# A minibinder against a Photorhabdus CDI immunity protein

The starting design is a 75-residue minibinder that meets its target, a CDI immunity protein domain-containing protein from Photorhabdus, mainly through four strands. All structures and outcomes here are model predictions, untested by experiment.

Target sequence: MNKEQISWLMTTKDYLYQDHGRDLYDVIYATLSEDKMSYKLFLKMASEGHGFSPSEGFSYALDQDWDIPEEFNEVTFFLGEYESLSISPNHFVQLMQYITDAYIQAYPNDKASVELYMEQLRERYP

Starting binder: SLREFVKASGARTLEELREFLRRYFNATFMPLIKDGRLEYKVHLVSRDGTTYFIFEFLVEDGRFDPDEVRVVRED

Backbone model:
């Protein structure tokens, strides 16, 4: 992992920690810092309703991870055997928009694709 | 197909499957509880980060049945 390549994400930490986004920040940070996937792919997966587990015992779930996706009503984060935090799907979209705005500032050539994924995400969780 | 790829591995346990998959993918295993039962969702990302597959299966007694693997996403 190149610290310069994820320094853009670090600029979002204080905002996310103050707005119920601590676990979201930590999931994304672990995903990128351990080279599990790119932010662009992470956002694409989220826009399709798929959560992720960057390491054993650390994960978050979206609607396609639920037994009955139609019953999905909260974005849930897991740390070990405990549920750490849950946020509403709408708040999740707001936090992802904030993170994506920081990403666009660092990677303006990706703007069109990540804006498309954000629109898809907003449509998925209105 | 991804299901046939998993069947061809001969794997029946999580460790066997993990050993097989790490040769080809960045593979991550996400444990889920579905209907009171343990299930794993496997995320496969190509080494260059451009390809992404998902499949899932029940685990019972430390083992899974390749014929019960469900493909969630296949490019």
């Amino acid at each position: 992992m190149n610290k310069e390549q994820i320094s853009w994400l670090m600029t979002t930490k204080d905002y996310l920690y103050q707005d119920h986004g601590r676990d979201l920040y930590d999931v994304i940070y672990a995903t990128l810092s351990e080279d599990k996937m790119s932010y662009k792919l992470f956002l694409k997966m989220a826009s399709e309703g798929h959560g992720f587990s960057p390491s054993e015992g650390f994960s978050y779930a979206l609607d396609q991870d639920w037994d009955i996706p139609e019953e999905f009503n909260e974005v849930t984060f897991f740390l070990g055997e405990y549920e750490s935090l849950s946020i509403s799907p709408n708040h999740f979209v707001q936090l992802m928009q904030y993170i994506t705005d920081a990403y666009i500032q660092a990677y303006p050539n990706d703007k069109a694709s990540v804006e498309l994924y954000m629109e898809q995400l907003r449509e998925r969780y209105p | 197909s991804l299901r046939e790829f998993v069947k061809a591995s001969g794997a029946r346990t999580l460790e066997e499957l993990r050993e097989f998959l790490r040769r080809y993918f960045n593979a991550t295993f996400m444990p889920l509880i579905k209907d009171g039962r343990l299930e794993y969702k496997v995320h496969l990302v190509s080494r260059d980060g451009t390809t992404y597959f998902i499949f899932e299966f029940l685990v019972e007694d430390g083992r899974f049945d390749p014929d019960e693997v469900r493909v969630v996403r296949e490019d």

On the binder's first strand, N26 hydrogen-bonds to the backbone of target D35 and K36, while T28 and M30 lie against target F52. Binder K34 and D35 meet target D67, and binder K41 pairs with target D65. Binder H43, V45, Y52 and I54 cover a patch formed by target M37, L41, M45, H50 and F52, and binder R73 forms a salt bridge with target E48. Each variant is compared with the parent sequence, the best design up to that point.

## The first strand and its adjoining loop

With the binder substitution D35R, predicted binding is improved. Both residues hydrogen-bond to target D67 through the backbone, so the gain plausibly comes from replacing a negative charge near that aspartate with a positive one. R35 is carried forward.

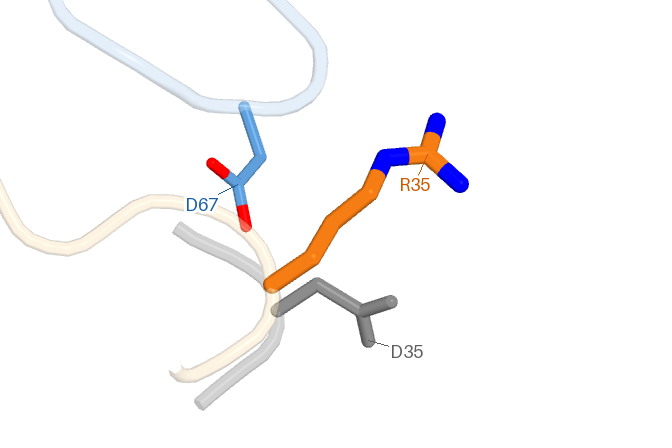
Binder D35R beside target D67, with the old side chain gray, the new one orange and target residues blue. Throughout, dashed lines are the polar contacts of just the one model drawn; some don't hold up in repeat predictions, and the text doesn't count them.

Together, P31A, I54N and R73N are computed to be strongly unfavorable, and the model cannot place the binder reliably. In the parent, P31 only grazes target S53, but I54 rests on target H50 and R73 pairs with target E48. Losing a hydrophobic side chain and a charge could both matter, though their effects cannot be separated.

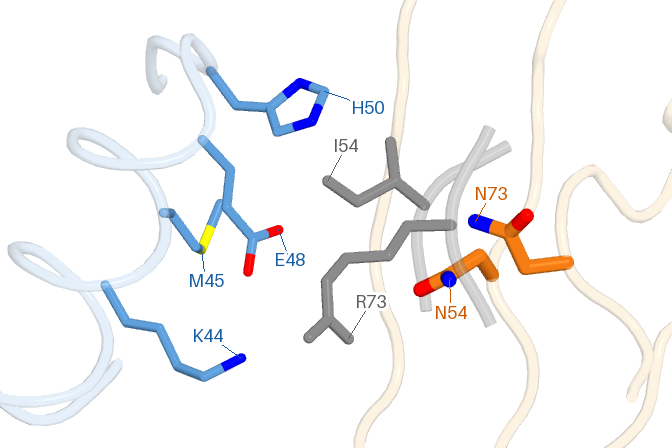
Binder R73N and I54N overlaid on the parent's pose, with target K44, M45, E48 and H50.

Predicted affinity decreases with F29Y. Either ring on this first-strand position makes only glancing contact with target S53. Elsewhere, target M45 loses binder H43 and gains binder R73, but the contacts offer no clear explanation.

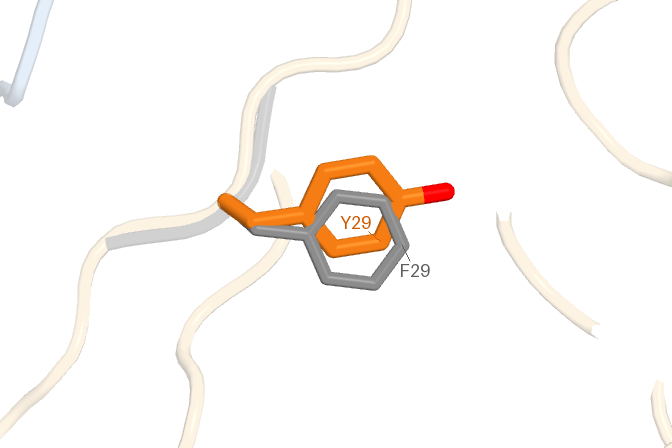
Binder F29Y, with no target residue near enough to show.

## The target loop at D35 and K36

The N26Q variant is far less likely to bind, by the model. The parent's asparagine hydrogen-bonds to the backbone of target D35 and K36, whereas the variant has no dependable pose. Glutamine's extra methylene may put the same amide out of register with that backbone.

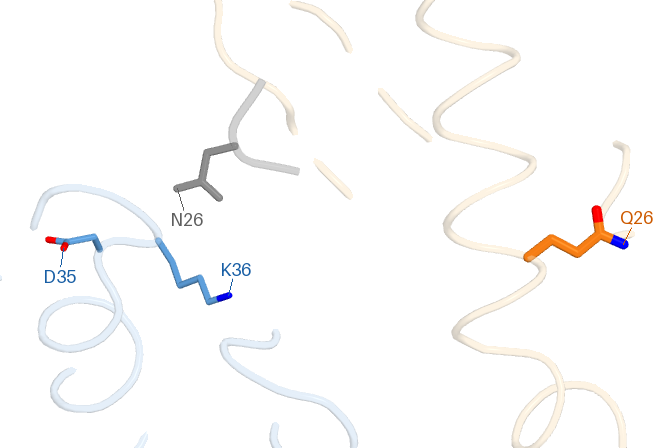
Binder N26Q overlaid on the parent's pose, with target D35 and K36.

Predicted binding is also sharply reduced by N26T, I54M and V72L in combination, and the placement is again uncertain. Threonine may be too short to replace the asparagine's hydrogen bonds. However, binder I54 lies against target H50 and binder V72 brushes it, so either of those substitutions could contribute.

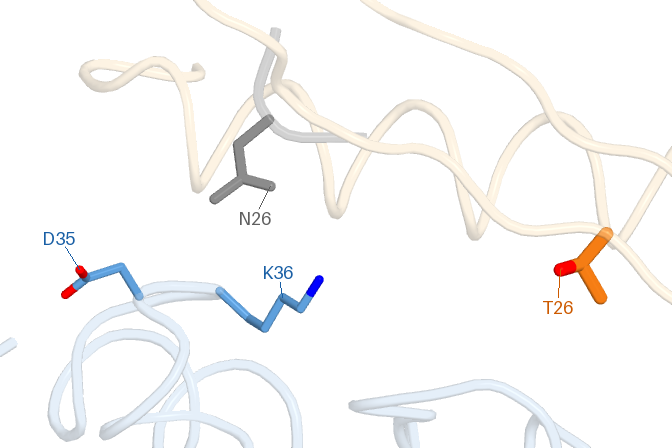
Binder N26T overlaid on the parent's pose, with target D35 and K36.

For N26K, T28S and T51D together, predicted affinity increases. Binder K26 gives up target K36 but keeps a hydrogen bond to the backbone of target D35 and adds a salt bridge to its side chain. Binder S28 still touches target F52, and loop position 51 has no lasting target contact before or after. A repulsive approach of binder R22 to target K36 also disappears. The salt bridge is an attractive explanation, but this variant does not isolate it. All three substitutions enter the parent sequence.

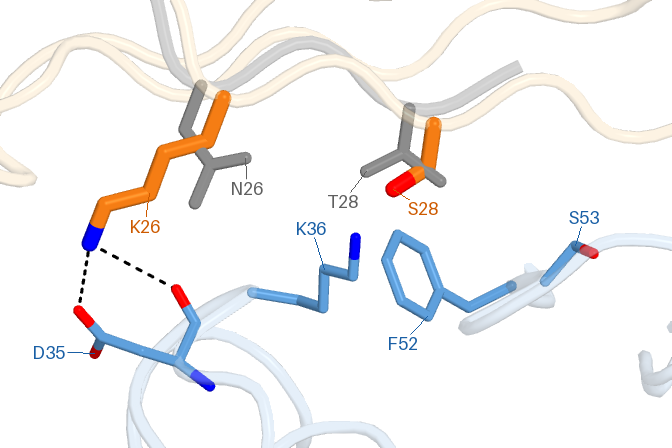
Binder N26K and T28S with target D35, K36, F52 and S53.

## The hydrophobic patch around target L41

Combining R35Y, V45T and I54T is computed to be highly unfavorable and leaves no credible pose. The variant removes the positive charge near target D67 and puts hydroxyls where binder V45 met target M37 and L41 and binder I54 met target H50. Burying polar groups there is probably costly, although no single substitution can be blamed.

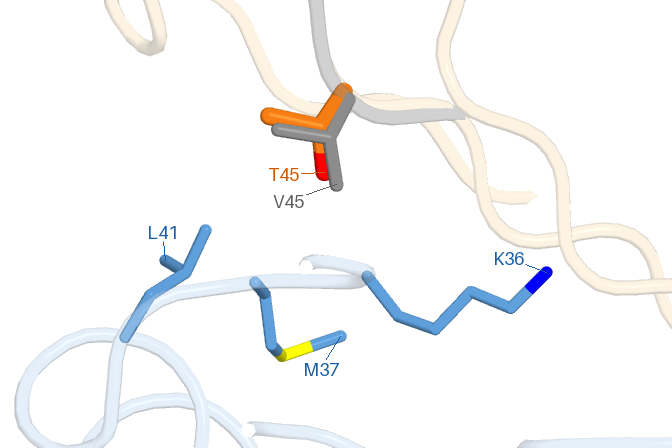
Binder V45T overlaid on the parent's pose, with target K36, M37 and L41.

V45I, on the second strand, reduces predicted binding. Isoleucine keeps target M37 but exchanges L41 for F52. Binder S28 gains a hydrogen bond to the backbone of target S53, while binder K26 loses its packing against target D35. The extra methyl group seems to disturb the fit.

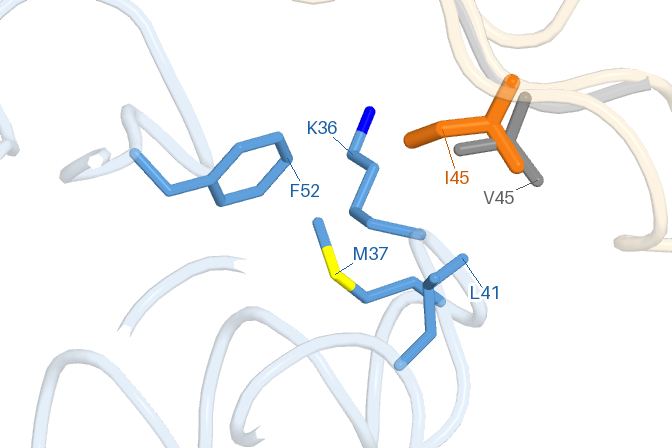
Binder V45I with target K36, M37, L41 and F52.

A variant carrying F29Y, R35D and V72I is much less likely to bind, by the model, which settles on no trustworthy pose. Binder F29 and V72 scarcely touch the target in the parent. Still, F29Y was unfavorable alone, and R35D restores the negative charge near target D67, so both are plausible contributors.

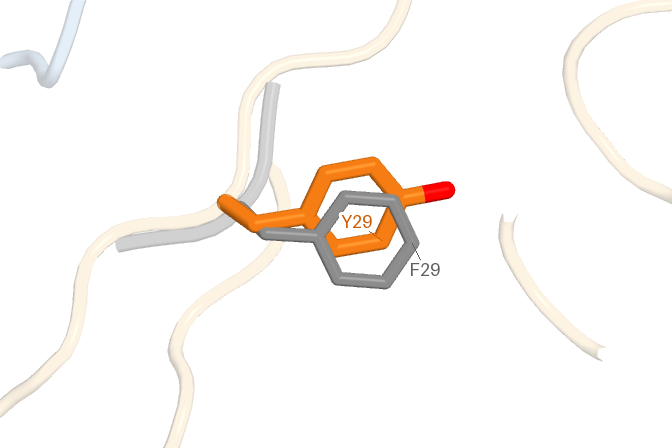
Binder F29Y, shown without target residues because none lies close enough.

Predicted binding is improved by Y52V, on the third strand. Valine reaches target L41 and M45 just as tyrosine does. Binder H43 gains a hydrogen bond to the backbone of target G51, although binder V45 loses target L41. The smaller side chain may let the surfaces settle together better. V52 is retained.

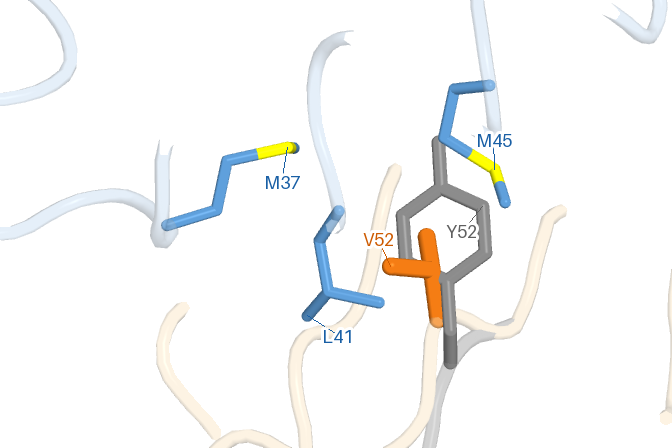
Binder Y52V with target M37, L41 and M45.

With I33R, K34R and V52F, predicted binding is essentially unchanged. Position 33 loses its faint contact with target D67, while binder R34 adds a salt bridge to D67 and a hydrogen bond to the backbone of target D65. Binder F52 keeps target L41 and M45 and extends to K44, but binder K26 and R73 each lose packing. Gains and losses may cancel, and the parent sequence stands.

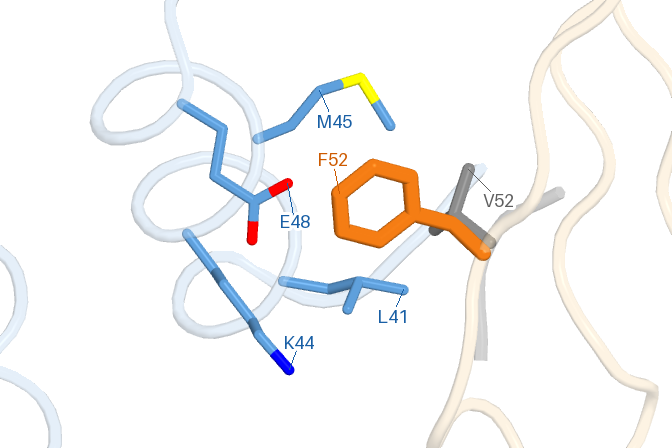
Binder V52F with target L41, K44, M45 and E48.

V52W is computed to be unfavorable. Tryptophan keeps target L41 and M45 and spreads onto E48 and H50, while binder R73 loses its contact with M45. As with tyrosine, a large ring appears to crowd a site that valine covers adequately.

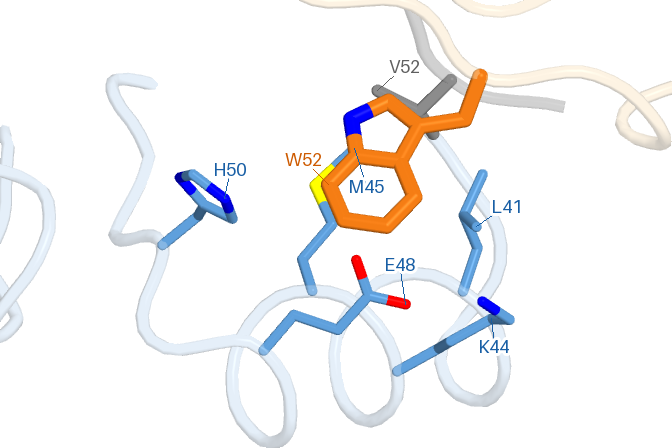
Binder V52W with target L41, K44, M45, E48 and H50.

## Polar contacts and their neighbors

Predicted affinity decreases steeply with L32V, R35K and I54Y, and the binder's position becomes uncertain. In the parent, L32 barely reaches target D65, and R35 bonds to target D67 through the backbone, as lysine also could. Tyrosine may be too bulky where I54 meets target H50, but that substitution is not tested alone.

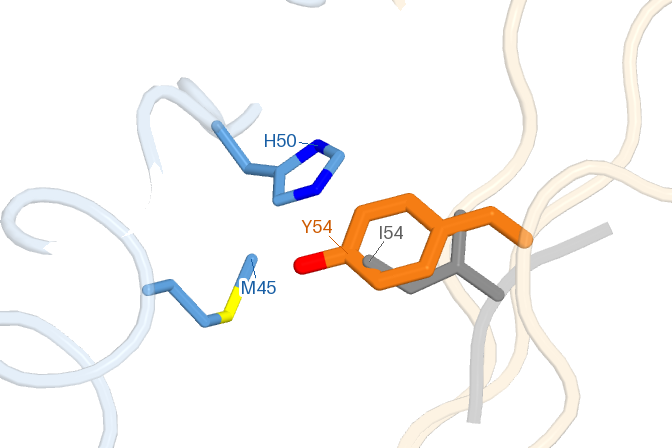
Binder I54Y with target M45 and H50.

K34E greatly reduces predicted binding. The lysine lies against target D67. Glutamate keeps that contact, adds target W66 and hydrogen-bonds to the backbone of D67, but it also brings two negative charges together. Repulsion probably outweighs the added contacts.

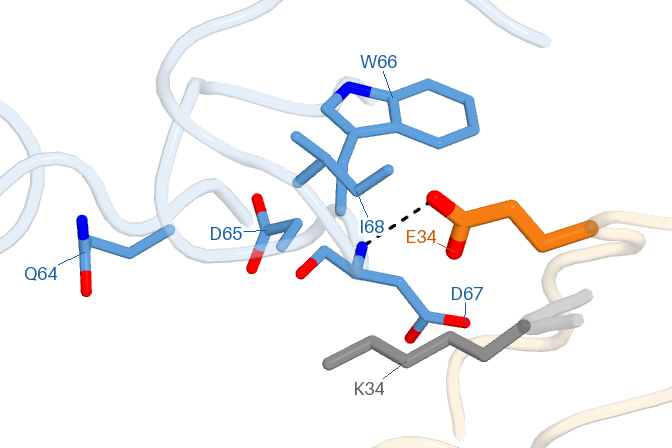
Binder K34E with target Q64, D65, W66, D67 and I68.

Restoring threonine with S28T makes the design far less likely to bind, by the model. The pose shifts, and position 28 leaves target F52 and merely skims S53. Binder K26 loses its packing on target D35, and binder V45 loses target M37. Threonine was accommodated in the starting design, so its methyl group seems to be a problem in this later sequence context.

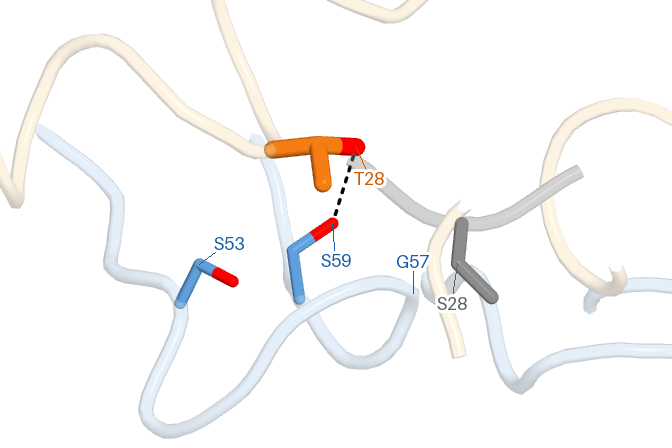
Binder S28T with target S53, G57 and S59, the parent binder overlaid on the variant's pose.

R73H, on the fourth strand, is computed to be very unfavorable and yields no reliable pose. Arginine lies along target M45 and pairs with E48, despite the nearby positive charge of target K44. Histidine, shorter and mostly neutral, probably cannot do the same.

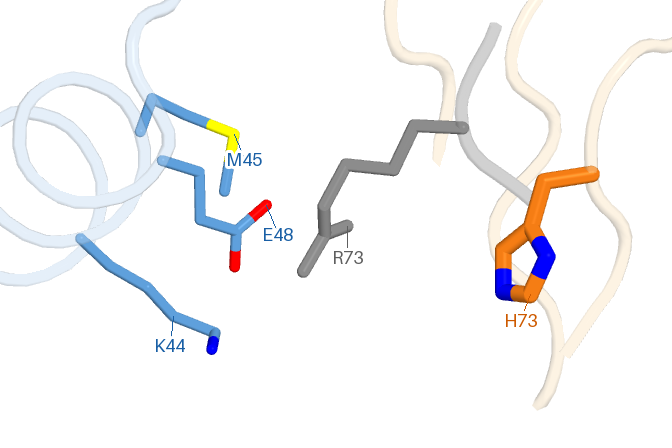
Binder R73H overlaid on the parent's pose, with target K44, M45 and E48.

## What the target asks of a binder

The best design carries N26K, T28S, D35R, T51D and Y52V. Its predicted binding is greatly improved over the start, and its interface is modelled with confidence.

Final binder: SLREFVKASGARTLEELREFLRRYFKASFMPLIKRGRLEYKVHLVSRDGTDVFIFEFLVEDGRFDPDEVRVVRED

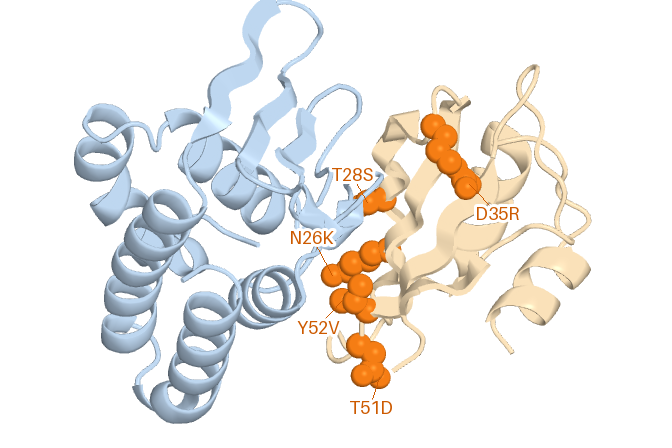
The final complex, with the target pale blue, the binder pale orange and side chains that differ from the start as orange spheres.

The predictions favor positive binder side chains near the target's acidic residues: K26 at D35, K34 and R35 near D67, and the long R73 at E48. Binder K41, which pairs with target D65, fits this pattern but was never varied.

Between these charges, the predictions favor compact side chains: serine at binder position 28 against target F52, and valine at positions 45 and 52 against target M37, L41 and M45. Binder M30 and H43, also unvaried, complete the packing on target F52. Isoleucine is the cautious choice at position 54, against target H50, since every variant replacing it fared much worse, though always with other substitutions.

The changes to avoid, by these predictions, are acidic residues near target D67, glutamine at position 26, tyrosine at 29, histidine at 73, and added bulk at 28, 45 or 52, where touching more of the target need not raise predicted affinity.